The binder covered a patch of loops and neighbouring helices on a putative thiol:disulfide interchange protein, DsbE, from Oceanospirillaceae. This surface combined exposed hydrophobic side chains, charged groups and stretches of accessible backbone. All structures and outcomes described here were computed predictions, and none was measured experimentally.

Target sequence: MPIFKPSSFSRFFIWPSLSLLTLALTPGYAQVFAQADSPIAPNAEITLPLVLEAAKTGQEMSLKDYEGHTLLVDFWASWCGPCRASFPWMNKMQAKYKDENFKVVAINLDVRPELAYAFLEQIPAEFDVLLDEKAELPDAYNVIGMPTSYLIDKEGRLRAQHIGFHDSKLDEYEAGIKALLAE

Starting minibinder, 73 residues: MDKVDELVELLYENGFAEILGSEAEFDREDIESFVKYQEPDEDFLDYYKEYVSDESAEEIYDLHFEAQEEVRQ

In the starting model, binder residues Phe16, Leu20, Phe26, Phe34, Tyr37 and Gln38 gathered around target Trp79, while binder Asp27 and Asp30 formed salt bridges with target Arg112. Throughout, residues numbered 78 or higher belong to the target, and all substitutions were made in the binder. The starting design served as the current lead until a candidate surpassed it.

In terms of predicted binding, Phe26Thr made the binder far inferior to the current lead. The loop residue Phe26 had rested against target Trp79 and Leu115, and with threonine the binder could not be placed reliably. The small, polar side chain probably could not replace the ring between those hydrophobic partners.

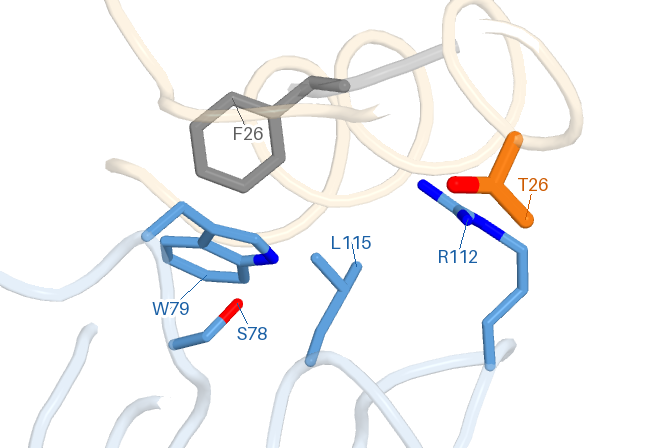
Phe26Thr, with the variant laid onto the earlier pose, showing the old side chain in gray, the new one in orange and target Ser78, Trp79, Arg112 and Leu115 in blue. In every panel, a dashed line is a polar contact in that particular model; the text counts only contacts that most of the models share.

The Ser33Arg candidate was predicted to bind better and became the current lead. Serine, in helix 3, had only grazed target Trp79 and Leu109. In a shifted pose, arginine lay against Trp79 and Val111 and hydrogen-bonded to the backbone of Leu109 and Glu133. Its reach and donor-rich tip apparently outweighed the loss of contacts elsewhere, including those between binder Glu39 and target Ile144.

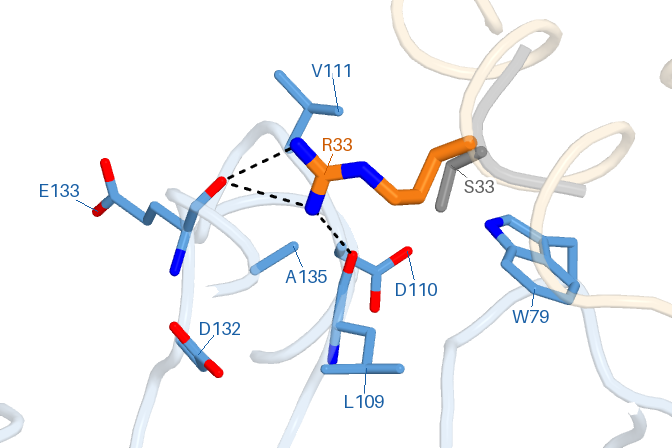
Ser33Arg beside target Trp79, Leu109, Val111 and Glu133.

With Tyr37Ala, the modelled interaction suffered greatly. Tyr37, also in helix 3, had packed against target Leu109, Ala135 and Pro138 and hydrogen-bonded to Asp139. The pose shifted and alanine met only Trp79, suggesting that a methyl group left the tyrosine's site unfilled.

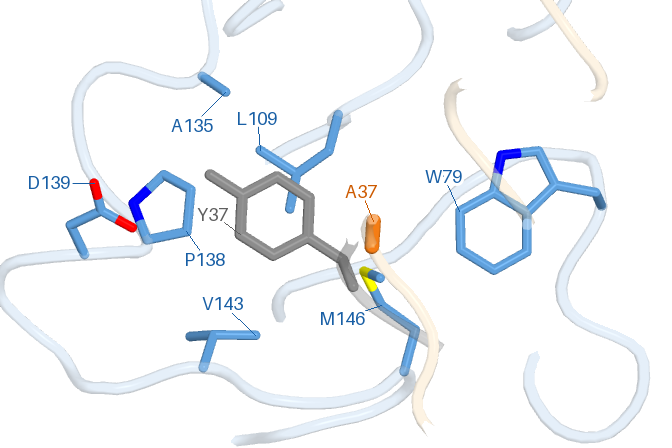
Tyr37Ala with target Trp79, Leu109, Ala135, Pro138 and Asp139.

Tyr37Arg was expected to make binding far weaker than in the current lead. Arginine retained the Pro138 contact, formed a salt bridge with target Asp139 and made a backbone hydrogen bond to Gly145, but lost Leu109 and Ala135 as the binder moved. A complementary charge seemed a poor exchange for the ring's packing.

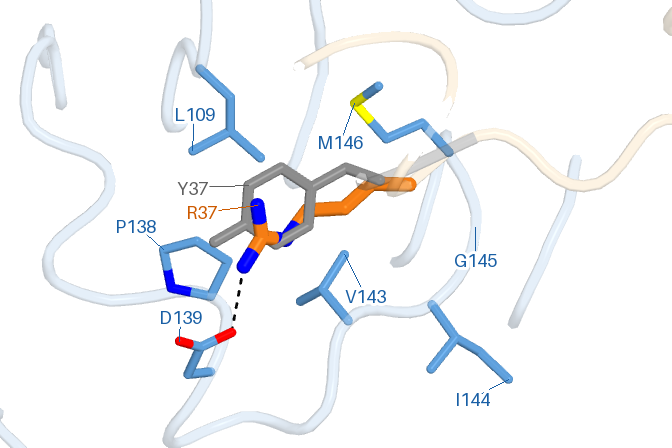
Tyr37Arg with target Leu109, Pro138, Asp139 and Gly145.

The candidate combining Phe34Gln, Lys36Leu and Tyr37Phe was dropped, its predicted binding being much worse. Position 34 still touched target Trp79, and position 36 had no stable partner before or after. Phe37 kept the tyrosine's packing and added Met146, but lacked the hydroxyl to bond with Asp139. Binder Leu20 and Phe26 also left Trp79 in the altered pose, and no single substitution could be blamed.

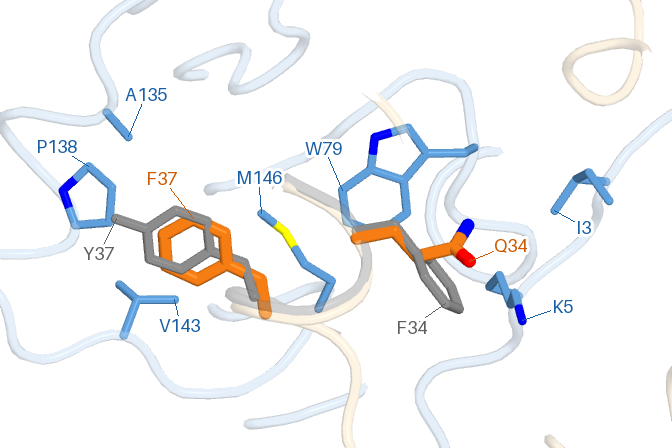
Tyr37Phe and Phe34Gln with target Trp79, Ala135, Pro138 and Met146.

With Arg72Gln, the computed interaction was essentially unaffected, and the current lead was retained. Arg72, in helix 5, had leaned on target Ile144, which glutamine scarcely reached. That contact therefore appeared to contribute little.

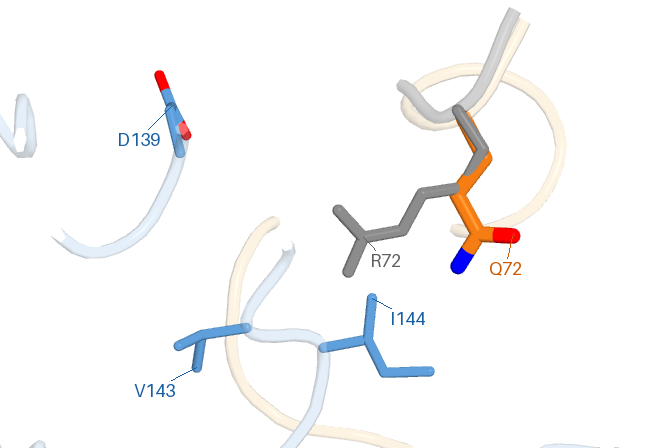
Arg72Gln near target Asp139, Val143 and Ile144.

Together, Glu25Arg, Lys36Tyr and Tyr37Glu gave predicted binding far inferior to that of the current lead. Glu25 had made a backbone hydrogen bond to target Arg112, and Lys36 had no persistent contact. No dependable pose emerged for comparison. Replacing the Tyr37 ring with a carboxylate near target Asp139 was a plausible cause, although it was not tested alone.

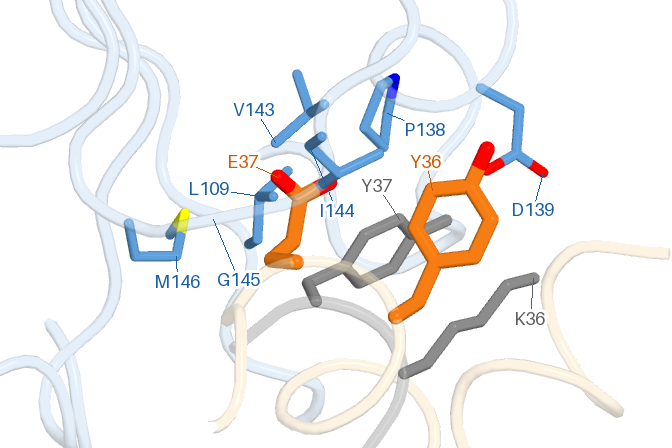
Tyr37Glu and Lys36Tyr, laid onto the earlier pose, with target Leu109, Pro138, Asp139 and Ile144.

The candidate carrying Arg33Met, Tyr37Val and Arg72Asn was discarded, with much poorer predicted binding. Met33 touched target Val111 and Ala135 but could not reproduce arginine's hydrogen bonds. In the shifted pose, Val37 exchanged the tyrosine's partners for Trp79, Met146 and a backbone bond to Gly145, while Asn72 made no lasting contact. The losses at positions 33 and 37 probably mattered most.

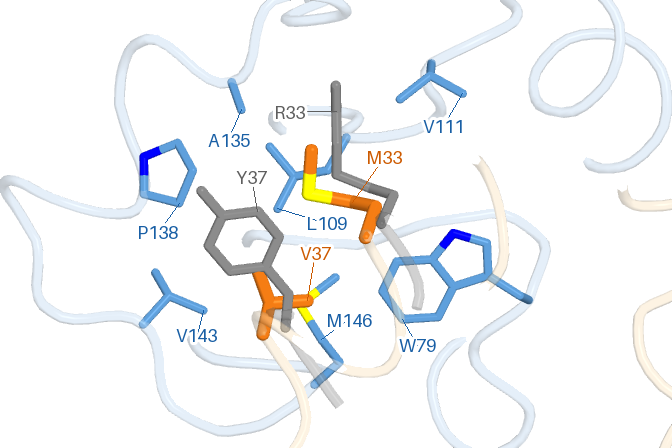
Tyr37Val and Arg33Met with target Trp79, Val111, Ala135 and Met146.

When Asp30Glu, Tyr37Ile and Arg72Ile were combined, the predicted interaction suffered. Glu30, in helix 3, hydrogen-bonded to target Trp79 and the backbone of Val111 and Arg112, but gave up the Arg112 salt bridge and approached the like-charged Asp110. Ile37 reached only Met146, and Ile72 had no steady partner. The new contacts apparently fell short of compensating, in a pose that also drew binder Phe26 off Trp79 and Leu115.

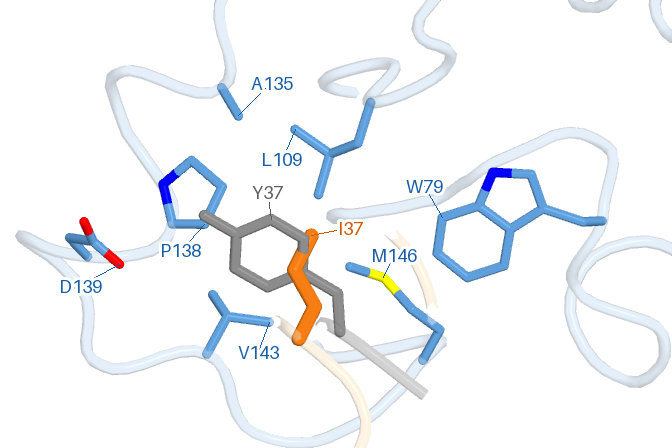
Tyr37Ile with target Leu109, Pro138, Asp139 and Met146.

Phe34Met made the binder superior to the current lead in predicted binding and was carried forward with Arg33. Both side chains packed against target Trp79 from helix 3. Elsewhere, binder Leu20 and Gly21 gained backbone hydrogen bonds to target Arg84 and Gln122, respectively, and Phe26 reached Ser78, although Arg33 and Gln38 left Trp79. Flexible methionine may have let the neighbouring segment settle closer, but its own contacts did not explain the gain.

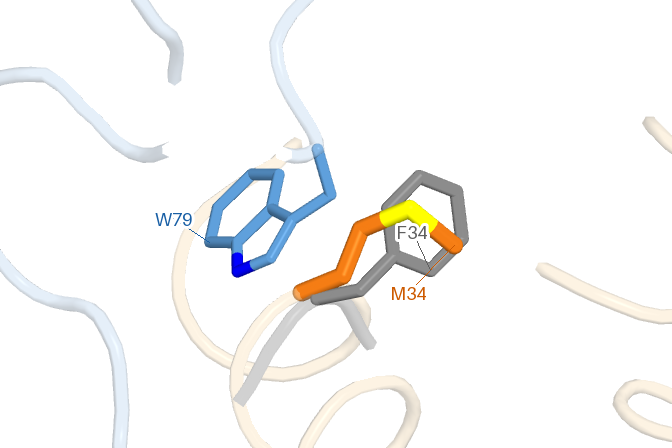
Phe34Met beside target Trp79.

The Phe26Asp candidate was rejected, as it was predicted to bind far worse. Phenylalanine had contacted target Ser78, Trp79 and Leu115, whereas aspartate merely brushed Arg112. The binder shifted and lost its recently acquired bonds to Arg84 and Gln122. As with threonine, a small polar residue seemed unsuited to this largely hydrophobic site.

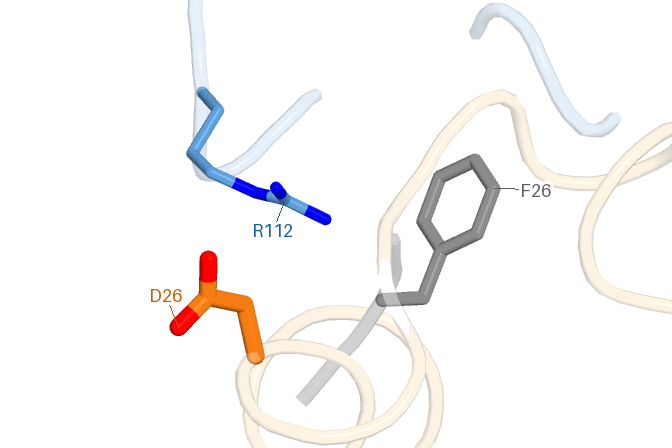
Phe26Asp near target Arg112, with the old binder laid onto the new pose.

With Leu20Phe, the modelled interaction weakened. Either residue at this helix 2 position lay against target Trp79 and made a backbone hydrogen bond to Arg84, and binder Gln38 even regained Trp79. The contacts offered no clear explanation, though the rigid ring may have fitted less well.

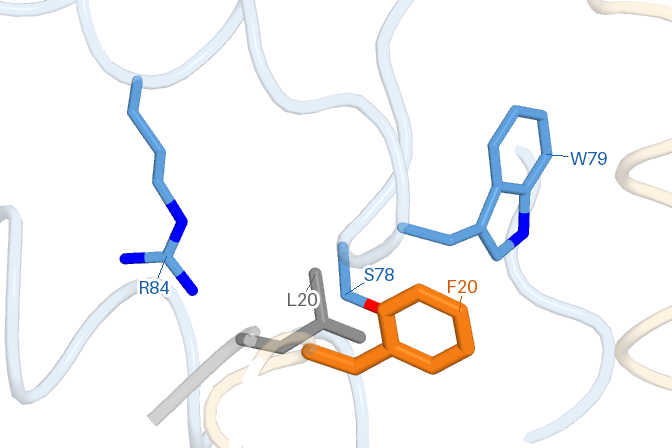
Leu20Phe with target Ser78, Trp79 and Arg84, with the old binder laid onto the new pose.

Glu25Asp, Tyr37Ala and Glu39Phe jointly left predicted binding far below that of the current lead, and the complex could not be modelled with confidence. In the current lead, the loop residues Glu25 and Glu39 made backbone hydrogen bonds to target Arg112 and Ile144, while Tyr37 engaged Ala135, Pro138, Asp139 and Gly145. Tyr37Ala had already been very damaging alone and may have accounted for the result.

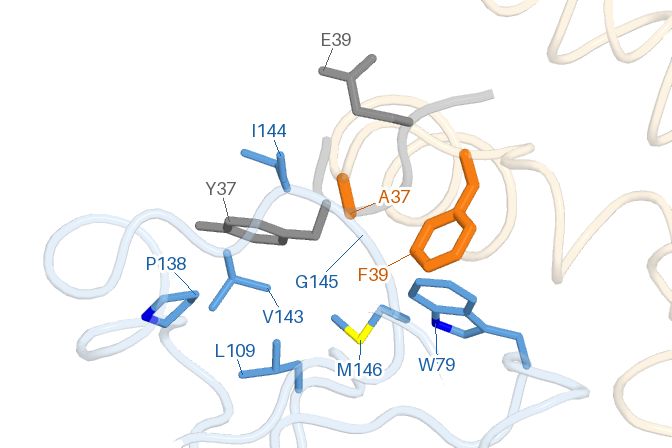
Tyr37Ala and Glu39Phe with target Pro138, Ile144, Gly145 and Met146.

The Arg33Ala candidate was set aside, with weaker expected binding. Alanine lost the hydrogen bonds to the backbone of target Leu109 and Glu133 and hardly reached Trp79 or Val111. Binder Tyr37 also lost its hold on Asp139, suggesting that arginine helped to position this neighbour one helical turn away.

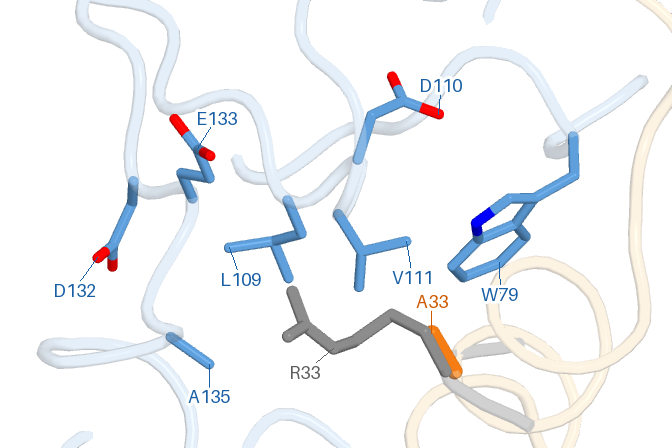
Arg33Ala with target Trp79, Leu109, Val111 and Glu133.

With Phe26Tyr, Asp27Thr and Gln38Met, all in loops, the predicted interaction benefited, and this candidate became the current lead. Tyr26 preserved aromatic packing against target Trp79 and Leu115, while Thr27 relinquished a salt bridge to Arg112. Met38 traded a hydrogen bond to the Met146 backbone for contact with Trp79, which binder Arg33 also regained. Fuller enclosure of the tryptophan was a possible explanation, but none of the substitutions was tested separately.

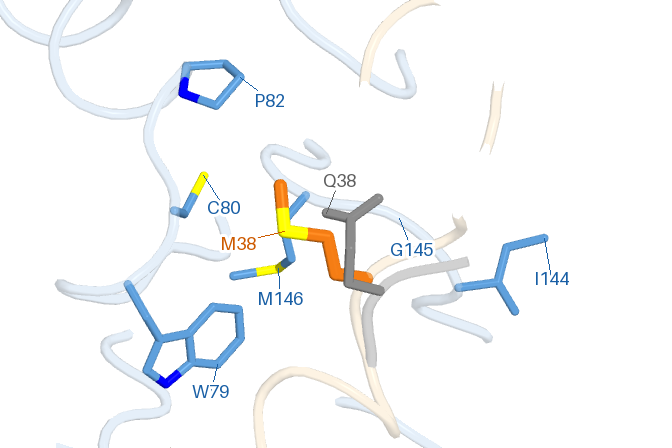
Gln38Met with target Trp79, Cys80, Pro82 and Met146.

That candidate was the best design overall, carrying Phe26Tyr, Asp27Thr, Ser33Arg, Phe34Met and Gln38Met. It was predicted to bind far better than the starting design, and its interface was modelled with confidence.

Final sequence: MDKVDELVELLYENGFAEILGSEAEYTREDIERMVKYMEPDEDFLDYYKEYVSDESAEEIYDLHFEAQEEVRQ

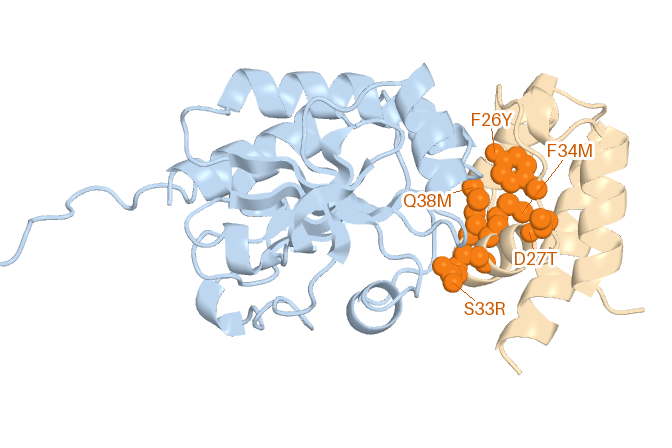
The final complex, with the target in pale blue, the binder in pale orange and side chains differing from the start as orange spheres.

Overall, the predictions favored a binder that surrounded target Trp79 with hydrophobic side chains from positions 16, 20, 26, 34 and 38. Leucine at 20 and methionine at 34 were each preferred to phenylalanine, whereas position 26 called for an aromatic ring spanning Trp79 and Leu115. They also favored arginine at 33 to reach the target backbone, and tyrosine at 37 to combine ring packing with a hydrogen bond to Asp139. Asp30 remained paired with target Arg112 in every lead, while the contact at position 72 appeared dispensable. The changes to avoid, by these predictions, were small polar residues at 26, truncation at 33 and replacement of Tyr37, since every candidate lacking that tyrosine fared worse.